Mutations in a nanobody against a PadR family transcriptional regulator

The target is a PadR family transcriptional regulator from Bacillales; the chain shown may be only one domain of it. The binder is a nanobody, a single antibody domain of 113 residues. Residues are numbered sequentially along each chain shown, not by an antibody scheme.

Target sequence: MRSDILRGHLDSIILRLLREGDSYGYELSKTISRWTAGKFEIKEATLYAVFQRLEKKQLIDSYFGERTHGGKRKYYTITPLGRAYLHEMVNEWREVKEIVDTFLEGTDE

Starting design: QVQLQESGGGLVQPGGSLRLSCAASGTIDSLLLMGWYRQAPGKERELVASIFRSGVTYYAESVEGRFTISRDNVKNTLYLQMNSLKPEDTAMYYCRDIDRDSWGQGTQVTVSS

Backbone model:
Amino acid sequence: MRSDILRGHLDSIILRLLREGDSYGYELSKTISRWTAGKFEIKEATLYAVFQRLEKKQLIDSYFGERTHGGKRKYYTITPLGRAYLHEMVNEWREVKEIVDTFLEGTDE
Amino acid sequence: QVQLQESGGGLVQPGGSLRLSCAASGTIDSLLLMGWYRQAPGKERELVASIFRSGVTYYAESVEGRFTISRDNVKNTLYLQMNSLKPEDTAMYYCRDIDRDSWGQGTQVTVSS
Repeated sequence: MRSDILRGHLDSIILRLLREGDSYGYELSKTISRWTAGKFEIKEATLYAVFQRLEKKQLIDSYFGERTHGGKRKYYTITPLGRAYLHEMVNEWREVKEIVDTFLEGTDE
Repeated sequence: QVQLQESGGGLVQPGGSLRLSCAASGTIDSLLLMGWYRQAPGKERELVASIFRSGVTYYAESVEGRFTISRDNVKNTLYLQMNSLKPEDTAMYYCRDIDRDSWGQGTQVTVSS
């Protein structure tokens, strides 16, 4: 899959995962790989760029957790604004999917 | 690029009202999420209210019930109706296209007897 196809959806993907609970970078990257059966492996630099962008927009916040496994870990949490943003993005995606499917679904004939 | 221009600030007595406007012009994309921020002297800029193109709104606790954000999607204009103004509402108020991270120049609101 071309890497630029998902670029416009990374913010929504991360918000969607954080809606399930607070998390940290390594855990999110593993979850993405697992949920996509390895079809998408997000690079560390890309993931941190998403965090920075979402924080700047007040869609997520961050904090340091208690020391475990030898160090403090930076956790991310979705904000109320982030939850509303995700809702709007899901609605937009449904419309995009409907449009694209009108032309592409069932066309392998 | 979108260009944002605030207006409607001024001097008002406690308990008074003001209506801020923010006109968007230039290359307008979607204006998905717009907001009003404020910055009091010596403090960090803070989000006051935001509104999605769909009309869903969010307010800071300090202004809820007193301020109302609205938008006109035809005129591409964002509004902030500020009622029951208090001295602590004194700040420079900024319009922001939050999704595109574009800011206006600001309009001063001063609440003083």

The starting design sits across two neighboring patches of the target. One is a helix carrying L81, A84, Y85, E88 and M89, a mostly greasy surface with an acidic residue in it. CDR1 and CDR2 cover it: the binder's L32 lies against Y85 and M89, L33 against L81, F52 against L81, A84, Y85 and E88, and Y58 against P80 and A84, while S54 hydrogen-bonds to E88. The other patch is K56, K57 and Q58, where a helix gives way to a loop. Here CDR3 does most of the work. R96 hydrogen-bonds to the backbone of K56 and to Q58, I98 touches K57, D99 forms a salt bridge with K57 and a hydrogen bond to Y85, and D101 forms a salt bridge with K56. The framework residue Y37 adds a hydrogen bond to Q58.

Structures and outcomes here are all computed by a structural model: plausible, but not verified by experiment. Each mutant below is compared with the reference, meaning the best design so far, which at first is the starting design.

What happens if I98, a mid-sized greasy residue in CDR3, becomes a much larger aromatic one, I98→W?
Result: The mutant is a poorer predicted binder, and the reference stays. I98 lies against the target's K57. The model does not settle on a reliable placement for W98, so its contacts cannot be read. Sheer size may be the problem, since tryptophan is far bulkier than isoleucine.

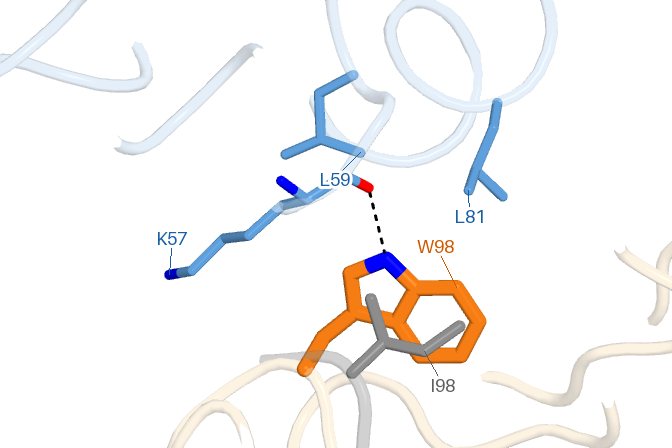
I98→W in close-up, with the old side chain gray, the new one orange, and target residues K57, L59 and L81 blue. Dashes in these pictures mark polar contacts in a single prediction; the text goes by what most predictions agree on, which may be fewer bonds.

Could a bigger aromatic ring do better at F52 in CDR2, as in F52→W?
Result: The mutation is computed to be highly unfavorable, and the reference is unchanged. F52 touches L81, A84, Y85 and E88 on the target helix, more residues than any other binder side chain at this stage. W52 has no dependable modelled position. A likely reading is that the space filled by phenylalanine does not readily take a larger ring.

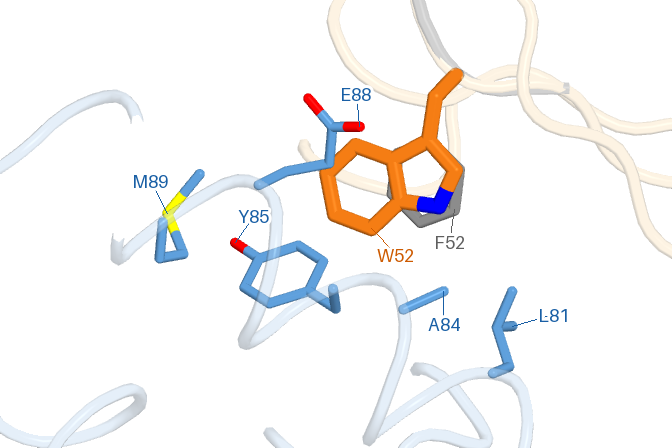
F52→W, laid onto the earlier design's pose, with target residues L81, A84, Y85, E88 and M89.

How does CDR1 respond to L32→P, which swaps a flexible greasy side chain for a compact, rigid one?
Result: The mutant ranks lower, so the reference is kept. L32 rests against the target's Y85 and M89, whereas P32 is not placed with any confidence. Proline is smaller and restricts the backbone, and either property could cost the loop its fit here.

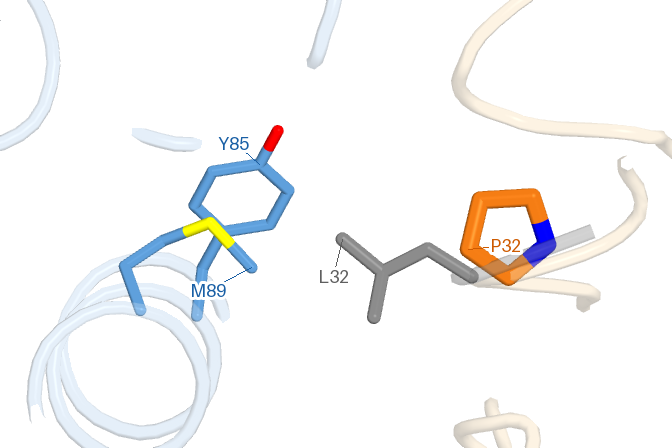
L32→P, with target residues Y85 and M89.

The CDR3 tip lies close to lysines on the target. Does a negative charge help there, as in I98→E?
Result: No; the modelled interaction gets much weaker, and I98 stays in the reference. The greasy contact with K57 is replaced by a side chain whose position the model leaves uncertain. Opposite charges attract, so this loss is not obvious, and the contacts do not explain it. Perhaps the position favors a greasy side chain over a charged one.

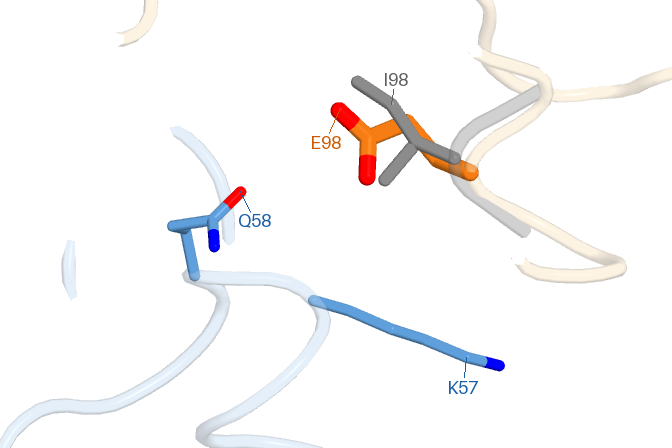
I98→E, laid onto the earlier design's pose, with target residues K57 and Q58.

What if the change at the same position is gentle, I98→V, which trims the side chain slightly but keeps it greasy?
Result: The mutant is computed to be neutral, ranking about level with the reference, which is retained. V98 still touches K57, as I98 did. Nearby, the hydrogen bond from the backbone of the binder's D99 to K57 disappears, with no clear penalty. The similar size and greasiness of the two side chains probably account for the tie.

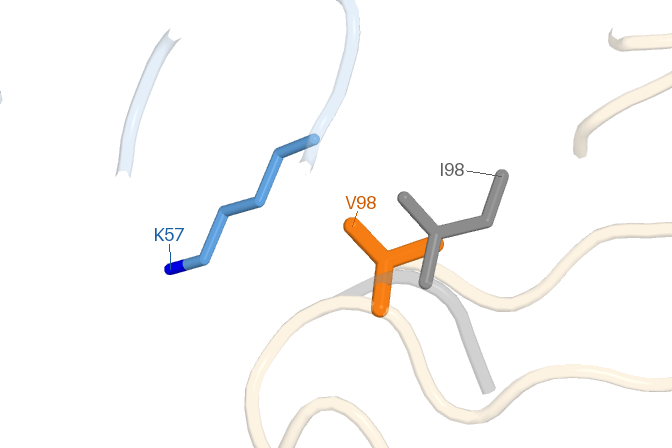
I98→V, with target residue K57.

E88 is acidic and lies near F52. Can a positive charge exploit it through F52→R?
Result: The mutant is predicted to bind far more weakly, and F52 remains. Phenylalanine touches L81, A84 and Y85 as well as E88, and R52 has no trustworthy placement that would show a salt bridge in exchange. The likely cost is putting a charged side chain where much of the surroundings is greasy.

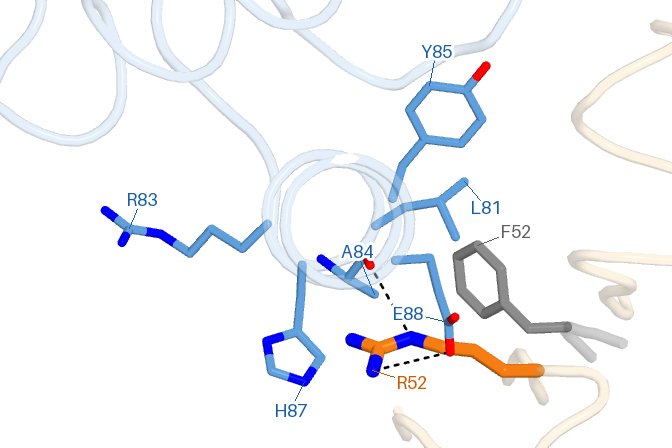
F52→R, with target residues L81, R83, A84, Y85, H87 and E88.

At the far end of CDR2, is a large aromatic residue needed, or will a small greasy one serve, as in Y58→V?
Result: The mutant is a better predicted binder and becomes the new reference. Y58 lies against P80 and A84; V58 instead touches L81. The number of contacts does not explain the gain, but a compact, wholly nonpolar side chain may simply suit this greasy stretch better than a bulky one with a hydroxyl group.

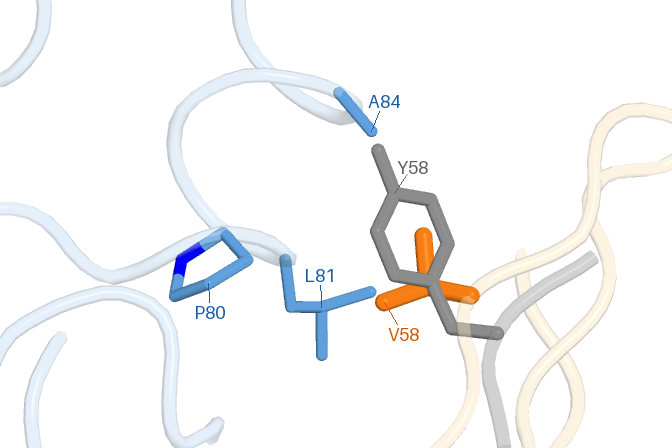
Y58→V, with target residues P80, L81 and A84.

With V58 in place, what does a polar side chain do in CDR1, in L33→N?
Result: The mutation is computed to be strongly unfavorable, and the reference holds. L33 touches L81 and Y85, while N33 keeps only Y85. Elsewhere, the binder gains a salt bridge from R53 to E95 and backbone hydrogen bonds from R45 to Q58 and from S54 to E88. It loses L32's contact with M89, Y37's hydrogen bond to Q58 and V58's contact with L81. The new polar contacts evidently do not compensate, perhaps because asparagine is a poor partner for leucine.

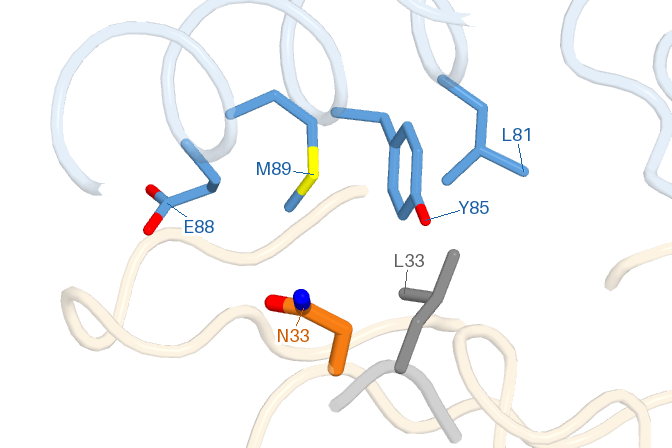
L33→N, with target residues L81, Y85, E88 and M89.

Does the small polar side chain of S54 in CDR2 matter, or can it be removed with S54→G?
Result: The modelled interaction gets weaker, so serine stays in the reference. S54 hydrogen-bonds to the target's E88. Glycine has no side chain to do this, and G54 shows no lasting contact with the target. Losing that hydrogen bond is the likely reason.

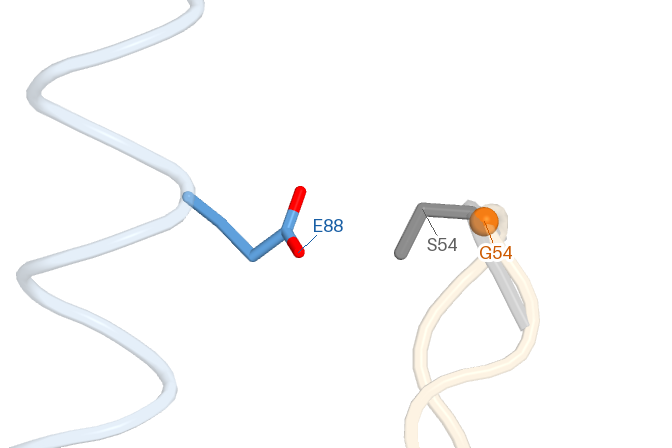
S54→G, with target residue E88.

D101 in CDR3 carries a negative charge. What is lost when it becomes neutral, D101→S?
Result: Very little, by this prediction: the mutant ranks on a par with the reference, which is not replaced. That is surprising, because D101 touches K56 and forms a salt bridge with it, while S101 has no steady contact with the target. The contacts do not explain the tie; one possibility is that this salt bridge contributes little overall.

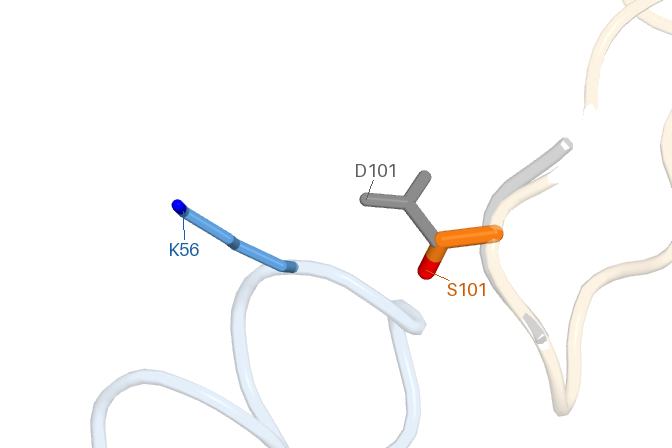
D101→S, with target residue K56.

V56 in CDR2 is greasy. Would a polar side chain serve better, as in V56→N?
Result: The mutant ranks higher and becomes the reference, now carrying V58 and N56. V56 only grazes E88, whereas N56 forms a hydrogen bond to it. Asparagine can pair with an acidic group in a way valine cannot, which plausibly accounts for the gain.

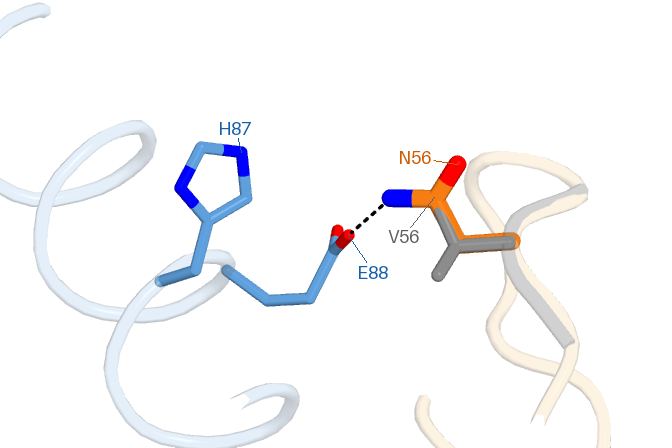
V56→N, with target residues H87 and E88.

Returning to CDR1, what does a large aromatic side chain do at position 32, in L32→W?
Result: The mutant is predicted to bind more tightly and is the new reference, with W32, N56 and V58 together. L32 lies against Y85 and M89. W32 keeps both, adds contacts with E88 and E92, and hydrogen-bonds to E92. Its larger greasy surface, together with a ring that can also hydrogen-bond, probably suits this mixed stretch of helix.

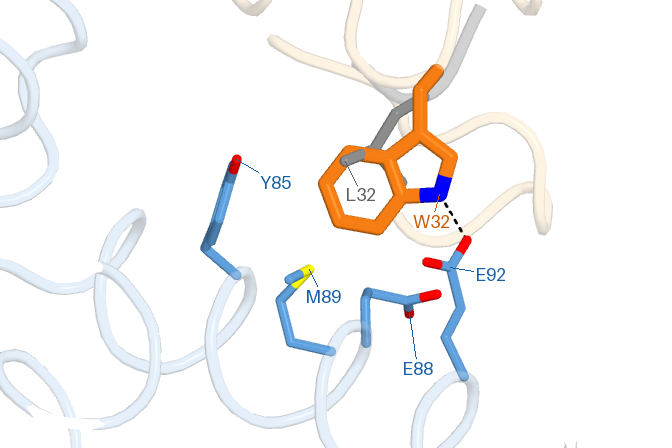
L32→W, with target residues Y85, E88, M89 and E92.

How much does one added hydroxyl group matter at position 52, in F52→Y?
Result: A great deal, it seems: this is a far poorer predicted binder, and F52 stays. Phenylalanine still touches L81, A84, Y85 and E88 in the reference, but the model gives Y52 no reliable position. Tyrosine keeps the ring and adds a polar group, so the site may have little tolerance for extra size or polarity.

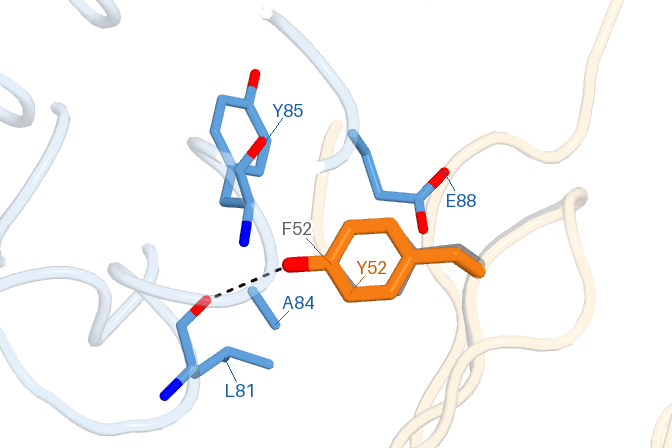
F52→Y, with target residues L81, A84, Y85 and E88.

And a smaller, more polar ring in the same place, F52→H?
Result: The modelled interaction gets much weaker again, and the reference is unchanged. The contacts F52 makes along the helix cannot be traced for H52, whose placement is unsure. Histidine is aromatic but polar, which suggests that a ring alone is not enough here.

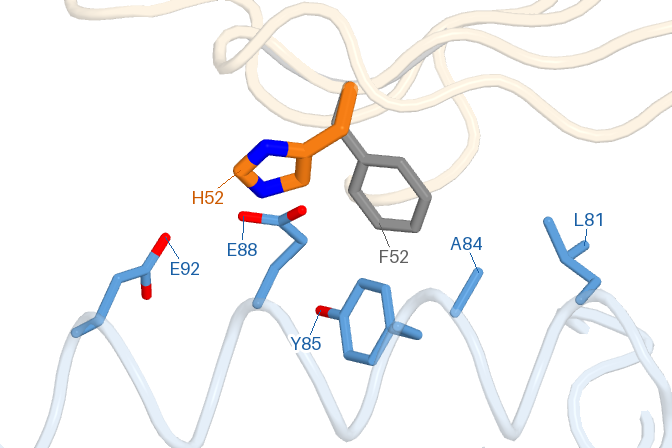
F52→H, with target residues L81, A84, Y85, E88 and E92.

The reference has changed since D101→S was first examined. Does the same mutation behave differently beside W32 and N56?
Result: No; it again comes out roughly equal, and D101 is kept. The salt bridge with K56 is lost and S101 just brushes that lysine. This time the backbone of D99 gains a hydrogen bond to K57, which may offset part of the loss, though the earlier tie came without it.

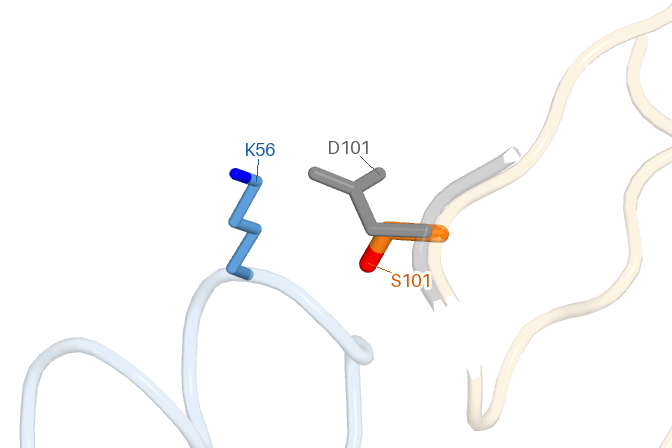
D101→S in the newer reference, with target residue K56.

If asparagine fails at position 33, does a smaller but still greasy residue pass, as in L33→V?
Result: The mutation is computed to make no real difference, and L33 remains. L33 touches L81 and Y85; V33 keeps Y85 only. The binder's L47 now reaches L81 and D99 lies against Y85, while D101 no longer rests against K56. Keeping the side chain nonpolar is probably what separates this mutant from L33→N.

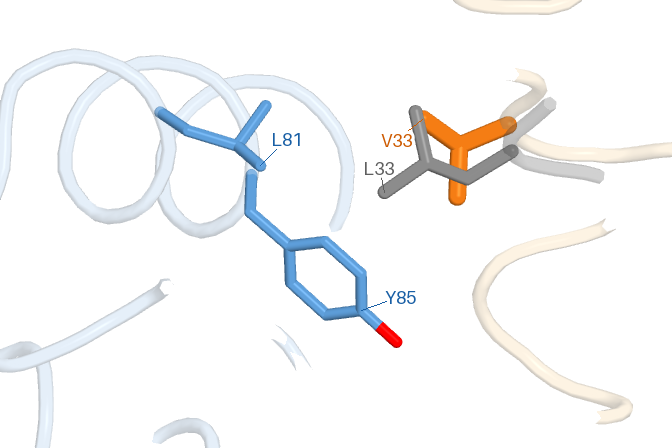
L33→V, with target residues L81 and Y85.

The best design overall is therefore the starting nanobody with three mutations, Y58→V, V56→N and L32→W, each of which improved the prediction when added to the reference of its time. Together they make a far better predicted binder than the starting design.

Final design: QVQLQESGGGLVQPGGSLRLSCAASGTIDSLWLMGWYRQAPGKERELVASIFRSGNTVYAESVEGRFTISRDNVKNTLYLQMNSLKPEDTAMYYCRDIDRDSWGQGTQVTVSS

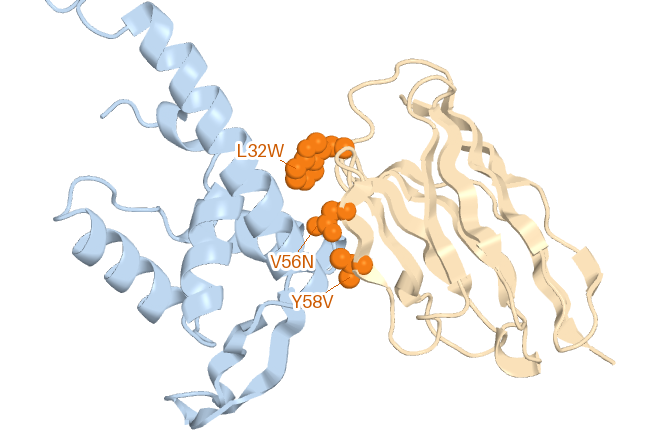
The whole final complex, target pale blue and binder pale orange, with the side chains that differ from the start as orange spheres.

What does this target want from a binder? Along the helix from L81 to E92, the predictions favor a greasy surface with a few well-placed polar groups. Position 52 is the most demanding: phenylalanine is favored, and tryptophan, tyrosine, histidine and arginine are all computed to be far worse. Position 33 should stay greasy, with leucine and valine about equal and asparagine much poorer. Position 32 favors tryptophan over leucine, and proline is best avoided. At position 58, valine is preferred to tyrosine. Around E88, small side chains that can hydrogen-bond are favored: serine over glycine at 54, and asparagine over valine at 56.

At the lysine patch, position 98 favors a mid-sized greasy side chain. Isoleucine and valine are level, tryptophan is worse and glutamate much worse, so a nearby lysine is not enough reason to add an acid. The salt bridge from D101 to K56 looks dispensable, since serine ranks level in both settings. Y37, R96 and D99 also make polar contacts here, but no mutation tests them, so their importance remains open.